Substitutions in a minibinder against riboflavin kinase

The target is riboflavin kinase from Clostridia.

Target sequence: MKEQFSFTGRVIEGHHLGHTLGFPTANIVVTPGERVPSFGVYAAWVTLPDGSRHAAVTNLGVRPTVEEAGALWVESYLLDFSGDLYGQELTVTLCHFLRPEQRFPSVEALRQAIAKNADEARALLLGEKETPASEDP

Starting binder, 68 residues: SIDVNKMSLDEVIELIKEIAKDILENGSEKTKKILLILLKKFIKYVKEGNEDMAYTYAQYIHKLYQMQ

The two are predicted to dock like this:
């Protein structure tokens, strides 16, 4: 069974969520020719044209319209990266499913969810261990 | 919640029938148009035995429903 999916596309201007969250975002749209994995949020690798690879939190979903009913949206928030990704062709490789898609009541709730997903992705992809809840003295 | 990829094809077909009925009875005109496009593809791939693409379009239809 294929457990790892990759999607290649050129970064487009979508919704400007990165300005609000403080994370660079890289959104690509693809037309799949095979089964796609379950929609939701993944720990992923984003590979840039220069061959460098960056850990990311990636949302896999759709925005159905009459014009593009079958378009798959791959929206990646790159961890510990700065730079302009608009117009670059990149490859997103999904590694670990983290959660289903969710609606959030506020931008702050969304930011907290992404921060939690970022900690999970660092643990899974970079070998960083999540610290148990022992922060209180 | 429901993960289409973890269901059997028979279960998926029944889910899609239920979703289609509800959207056709209660959905907006725009949602109905999108449903019919997606449903045509889903049915085509089921008839062709292309399960991978049938599951892909079932996920699209399920997501359309969730967005109502």
């Amino acid at each position: 069974m294929k457990e790892q999916f990759s999607f290649t596309g050129r970064v487009i201007e979508g919704h400007h969520l990165g300005h609000t969250l403080g994370f660079p975002t890289a959104n690509i749209v693809v037309t799949p020719g095979e089964r796609v994995p379950s929609f939701g949020v993944y720990a992923a690798w984003v590979t840039l044209p220069d061959g460098s690879r960056h850990a990311a939190v990636t949302n896999l979903g759709v925005r159905p319209t009459v014009e593009e009913a079958g378009a798959l949206w791959v929206e990646s928030y790159l961890l510990d990266f700065s730079g302009d990704l608009y117009g670059q062709e990149l490859t997103v490789t999904l590694c670990h499913f983290l959660r289903p898609e969710q609606r959030f009541p506020s931008v702050e709730a969304l930011r907290q969810a992404i921060a939690k997903n970022a900690d999970e992705a660092r643990a899974l992809l970079l070998g960083e261990k999540e610290t148990p809840a022992s922060e209180d003295p | 919640s429901i993960d289409v990829n973890k269901m059997s094809l028979d279960e998926v077909i029944e889910l899609i029938k239920e979703i289609a009925k509800d959207i056709l009875e209660n959905g907006s005109e725009k949602t109905k148009k999108i449903l019919l496009i997606l449903l045509k593809k889903f049915i085509k791939y089921v008839k062709e035995g292309n399960e991978d693409m049938a599951y892909t379009y079932a996920q699209y239809i399920h997501k359309l429903y969730q967005m109502q």

All structures and binding changes here are computed by a model that scores predicted interfaces; none is measured.

What does Asn5Trp/Gln59Met do to the starting binder? It brings a large predicted loss. Asn5, in a binder loop, hydrogen bonds to the target's Ser38 and Val36 backbone, while Gln59, in helix 3, bonds to the backbone of target Val36, Pro37 and Phe39. Both polar amides are removed, but the variant cannot be placed reliably, so the cause stays open.

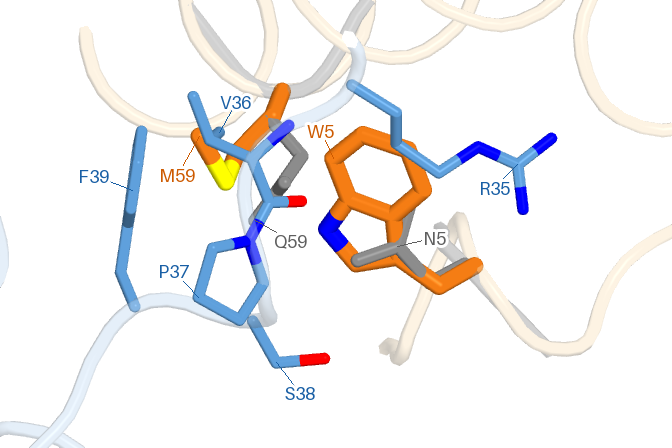
Asn5Trp/Gln59Met laid onto the earlier pose near target Arg35 to Phe39, with old side chains gray, new ones orange and target residues blue. Throughout, dashed lines are the polar contacts of just the one model drawn; a bond that most other predictions lack is treated as absent in the text.

How does Val4Ile/Tyr60Val compare? It is superior by the score and becomes the template. Neither residue at binder position 4 holds a steady contact. In helix 3, Tyr60 lies against target Phe39, Val62 and Gly70, bonding to the Gly70 backbone; valine keeps only Val62, and binder Thr56 now reaches target Pro32. A smaller side chain may let the helix settle better, though neither substitution is tested alone.

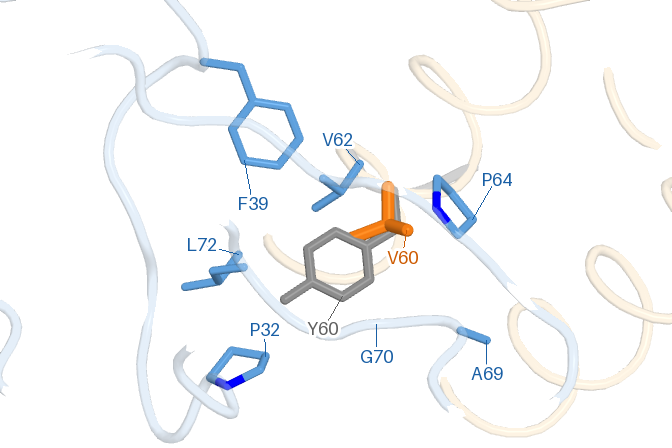
Tyr60Val among target Pro32, Phe39, Val62 and Gly70.

What follows from Leu38Tyr/Gln66Asn? The pair is predicted to weaken binding greatly. Binder Leu38, in helix 2, rests on target Ala69, and Gln66, in helix 3, only grazes target Arg103. Tyrosine may be too bulky here, but without a dependable pose that is a guess.

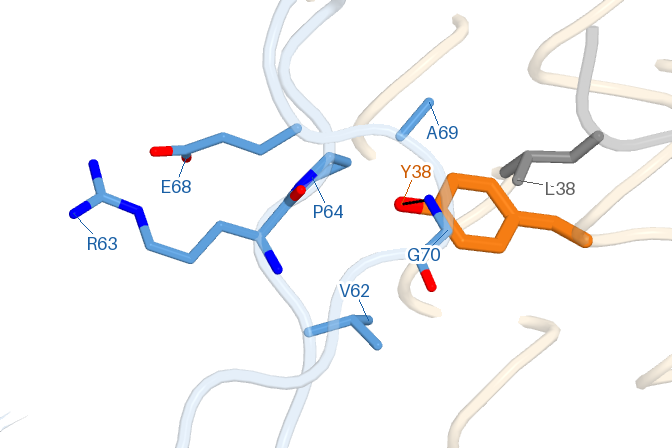
Leu38Tyr near target Pro64, Ala69 and Gly70.

How does Ile34Val/Glu51Met fare? It is inferior by the score. In helix 2, valine touches the same target residues as Ile34: Pro64, Thr65 and Val66. Binder position 51, in helix 3, only brushes target Arg35 either way. These unchanged contacts do not explain the loss, though valine offers less nonpolar surface and methionine removes a charge near the arginine.

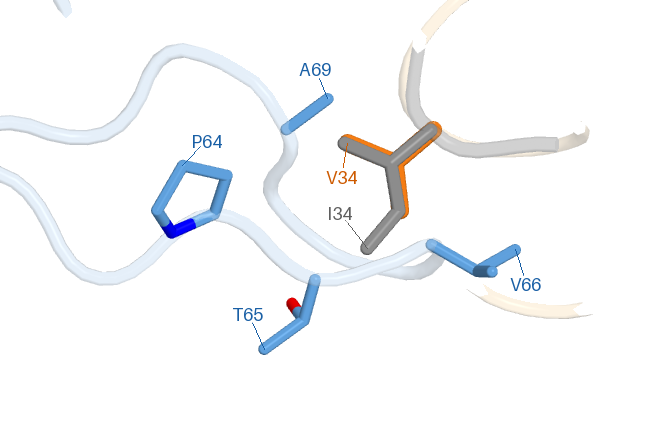
Ile34Val beside target Pro64, Thr65 and Val66.

What is the effect of Ile34Ser/Lys63Glu? The predicted loss is large. The binder's small, polar Ser34 leaves target Pro64 and scarcely reaches Thr65 and Val66. In helix 3, Glu63 still lies against target Phe39 and Val62, but the lysine's salt bridge to target Glu101 gives way to neighboring negative charges. Both changes plausibly contribute.

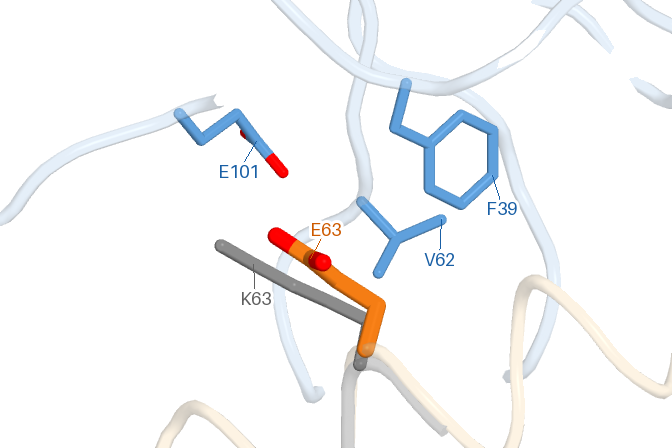
Lys63Glu with target Phe39, Val62 and Glu101.

What happens with Thr56Val alone? This step is predicted to boost binding, and it joins the template. Thr56, in helix 3, hydrogen bonds to the backbone of target Glu34 and Val36. Valine gives up those bonds but keeps the packing on target Pro32 and Val36. The two side chains are similar in shape, so this spot apparently prefers a methyl to a hydroxyl, which is costly to take out of water.

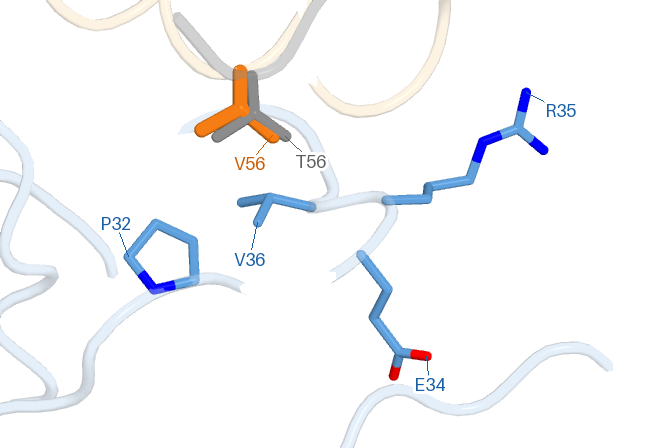
Thr56Val beside target Pro32, Glu34, Arg35 and Val36.

Where does Val60Lys/Gln68Tyr rank? It is far inferior by the score. Binder Val60 sits against target Val62, while the terminal Gln68 hardly meets target Arg103. A long, charged lysine may fit that nonpolar contact poorly, but the model finds no convincing arrangement to check.

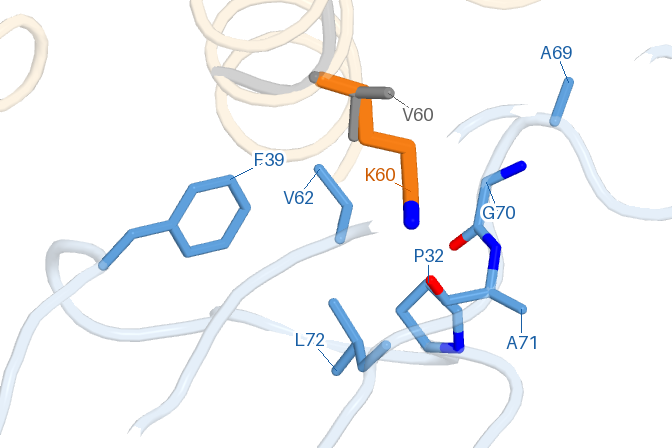
Val60Lys laid onto the earlier pose near target Phe39, Val62 and Gly70.

What does the model make of Asn5Leu/Asp52Glu? It predicts a large loss. Binder Leu5 touches target Pro37 and Ser38 but cannot make the asparagine's hydrogen bonds. In helix 3, the longer Glu52 still contacts target Arg35, yet loses the aspartate's salt bridge to it and approaches the like charge of target Glu34. Binder Met53 also slips off target Pro32 and Gly33. Either substitution could be responsible.

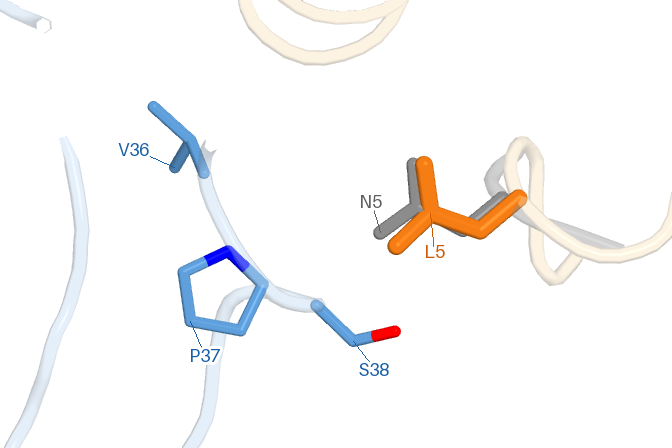
Asn5Leu next to target Val36, Pro37 and Ser38.

How does Val56Ile/Gln59Met score? It comes out about level, and the template stays. Binder Ile56 adds contact with target Arg35, and Met59 trades backbone hydrogen bonds for packing on target Val36, Ser38 and Phe39. Binder Asn5 gains bonds to Arg35, while Asp52 loses its salt bridge and Met53 leaves target Glu34. Gains and losses seem to cancel. Since Met59 is tolerated here, tryptophan becomes the likelier suspect in the first step.

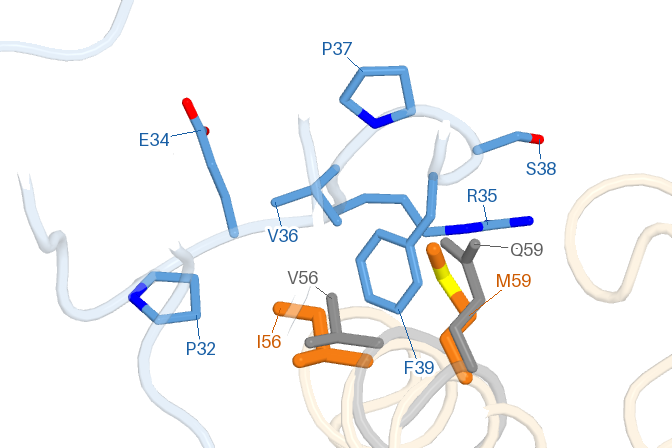
Gln59Met and Val56Ile along target Pro32 and Glu34 to Phe39.

What comes of Asn5Asp/Leu64Ile? It is predicted to diminish binding sharply, and no reliable pose emerges. Unlike the binder's Asn5, aspartate has no side-chain donor for the target's Val36 backbone. In helix 3, Leu64 rests on target Pro64, and isoleucine branches closer to the backbone, which could alter that fit. The two effects cannot be separated.

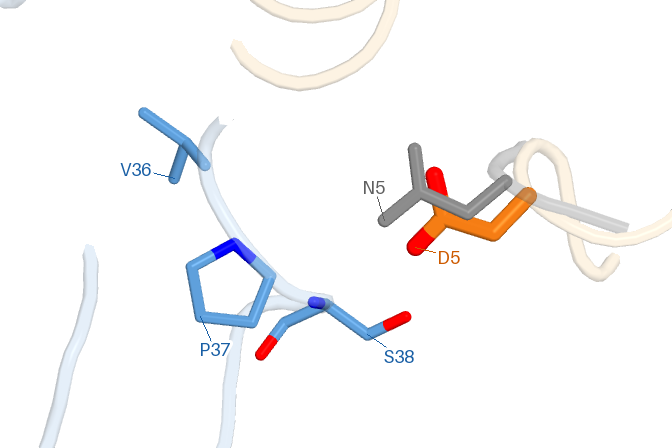
Asn5Asp laid onto the earlier pose near target Val36, Pro37 and Ser38.

And Ile34Phe/Lys63Val? This variant is far inferior by the score, and its placement is uncertain. Valine at binder position 63 cannot form the salt bridge to target Glu101, and a rigid ring at position 34 may not fit against target Pro64 to Val66 as isoleucine does.

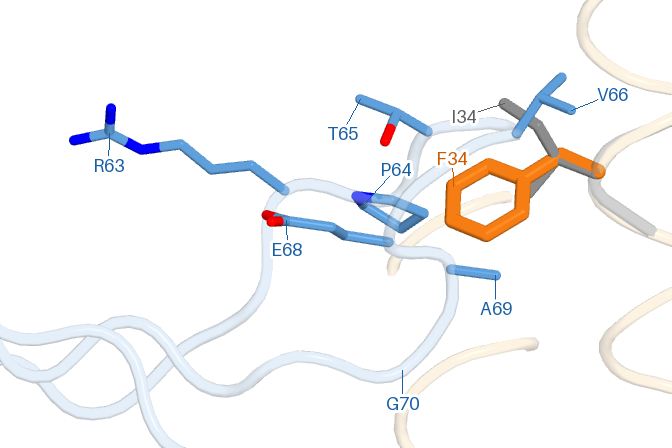
Ile34Phe laid onto the earlier pose near target Pro64, Thr65, Val66 and Ala69.

What does Met53Lys/Gln66Ser bring? The result is a large predicted loss. Met53, in helix 3, lies across target Pro32, Gly33 and Glu34; lysine replaces this packing with hydrogen bonds to the Pro32 and Gly33 backbone. Binder Ser66 is as marginal to target Arg103 as the glutamine, so the visible change is at position 53.

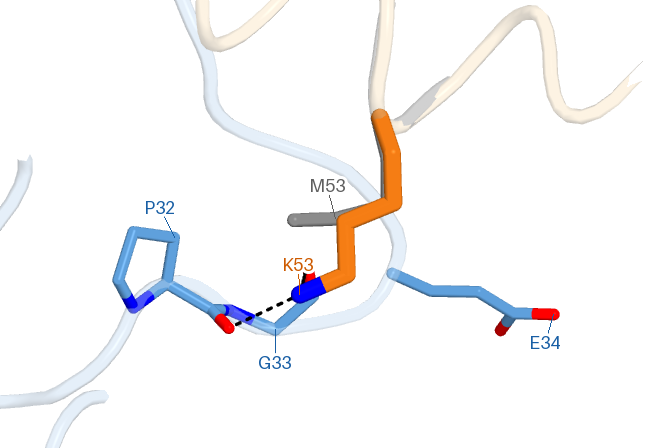
Met53Lys with target Pro32, Gly33 and Glu34.

How does Ile34Met/Gln59His perform? It is predicted to weaken binding severely, with no trustworthy pose. Flexible methionine may cover target Pro64 to Val66 less snugly than the binder's Ile34. Histidine may also miss the bonds that binder Gln59 makes to the target's Pro37 and Phe39 backbone.

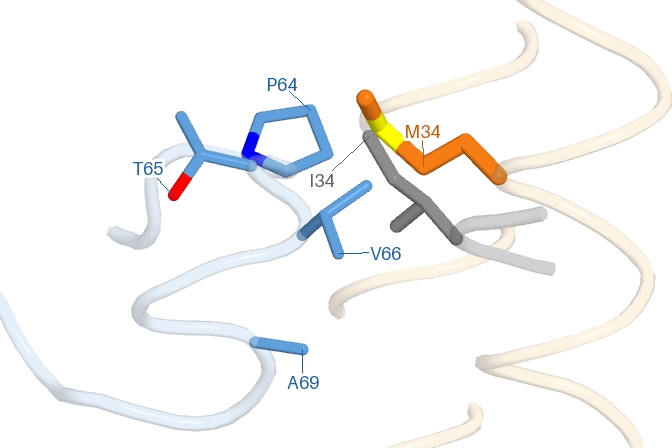
Ile34Met near target Pro64, Thr65, Val66 and Ala69.

What does Met53Lys do by itself? It is inferior by the score, though less so than with Gln66Ser. The lysine again bonds to the backbone of target Pro32 and Gly33, which apparently does not repay the lost packing and the cost of bringing a charge into the interface. The contacts do not show why the pair fares worse.

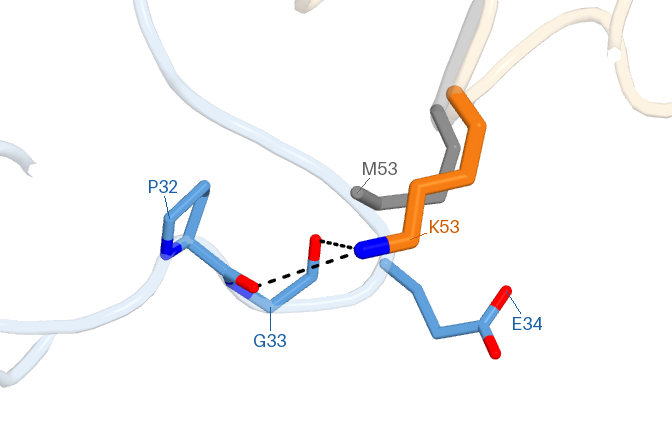
Met53Lys alone, beside target Pro32, Gly33 and Glu34.

What about Leu35Phe/Gln66Ser? Predicted binding is essentially unchanged, so the template is kept. Binder position 35, in helix 2, has no consistent target contact with either residue. Ser66 makes a backbone hydrogen bond with target Arg103, without evident benefit. Both positions appear peripheral, and serine is tolerated in this setting.

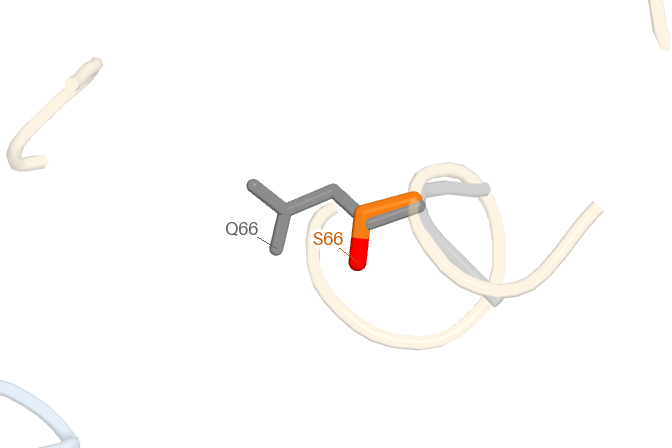
Gln66Ser, with no target residue close enough to be drawn.

How does Ile34Trp/Gln59Met turn out? It gives a large predicted loss. Binder Trp34 leaves target Pro64 and Thr65 and only skims Val66 and Ala69, while binder Ile37 loses target Val66. Met59 rests on target Val36 and Phe39 without the glutamine's hydrogen bonds, and the salt bridge from binder Asp52 to target Arg35 again disappears. Because Met59 is tolerated alongside Ile56, the bulky tryptophan is the likelier cause.

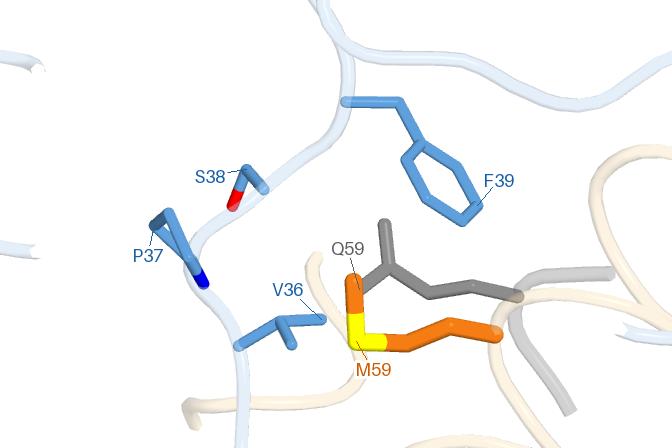
Gln59Met beside target Val36, Pro37, Ser38 and Phe39.

What results from Gly27Ala/Leu38Ala? The step yields a predicted gain and becomes the template. Binder position 27, in a loop, has no steady target contact before or after. Ala38 only just reaches target Ala69, where leucine packs, and binder Lys63 gains a hydrogen bond to the target's Val62 backbone. Less bulk may allow closer seating, or alanine may stiffen the loop; the pair cannot distinguish these.

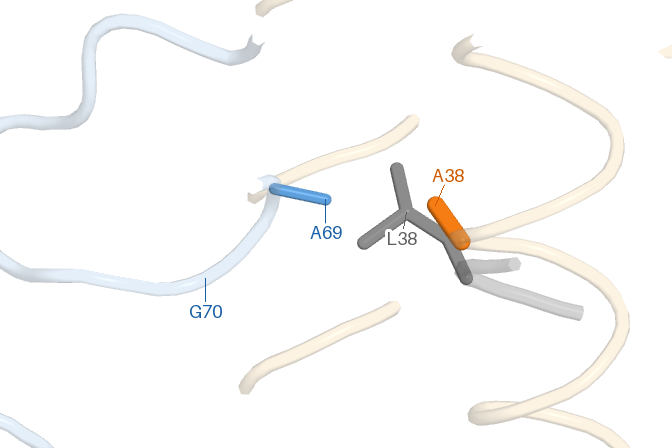
Leu38Ala near target Ala69 and Gly70.

This template is the best design overall, carrying Val4Ile/Gly27Ala/Leu38Ala/Thr56Val/Tyr60Val. It is far superior to the start by the score, and its interface is predicted with confidence.

Final binder: SIDINKMSLDEVIELIKEIAKDILENASEKTKKILLIALKKFIKYVKEGNEDMAYVYAQVIHKLYQMQ

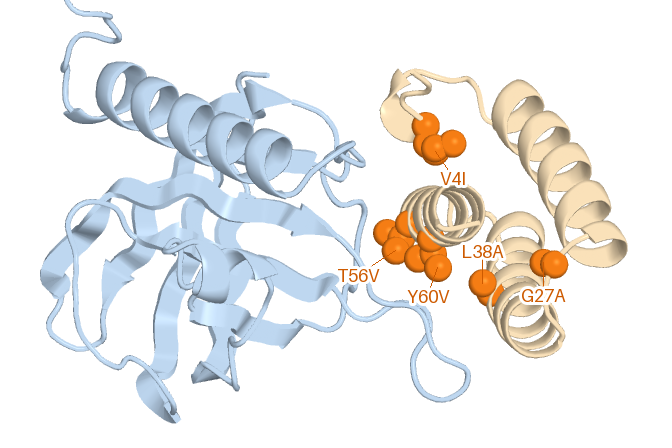
The final complex, with the target pale blue, the binder pale orange and side chains that differ from the start as orange spheres.

The predictions favor a binder that meets this target's loops with modestly sized nonpolar side chains, mostly from helix 3. Binder Val56 suits target Pro32 and Val36 better than threonine, and Met53 suits target Pro32 to Glu34 better than lysine. These are the only preferences isolated by single substitutions. The paired steps point to valine at binder position 60 against target Val62 and Pro64, isoleucine at 34 against target Pro64 to Val66, and a small residue at 38.

Around that packing, the predictions favor keeping binder Asp52 paired with target Arg35, Lys63 paired with target Glu101, and Asn5 bonded to the target's Val36 backbone. Binder Gln59 bonds to the backbone of target Pro37 and Phe39, although methionine can stand in alongside Ile56. The designs they disfavor put aromatic bulk at binder positions 5, 34 or 38, shrink Ile34, place lysine at 53 or 60, or bring an acid close to target Glu34 or Glu101.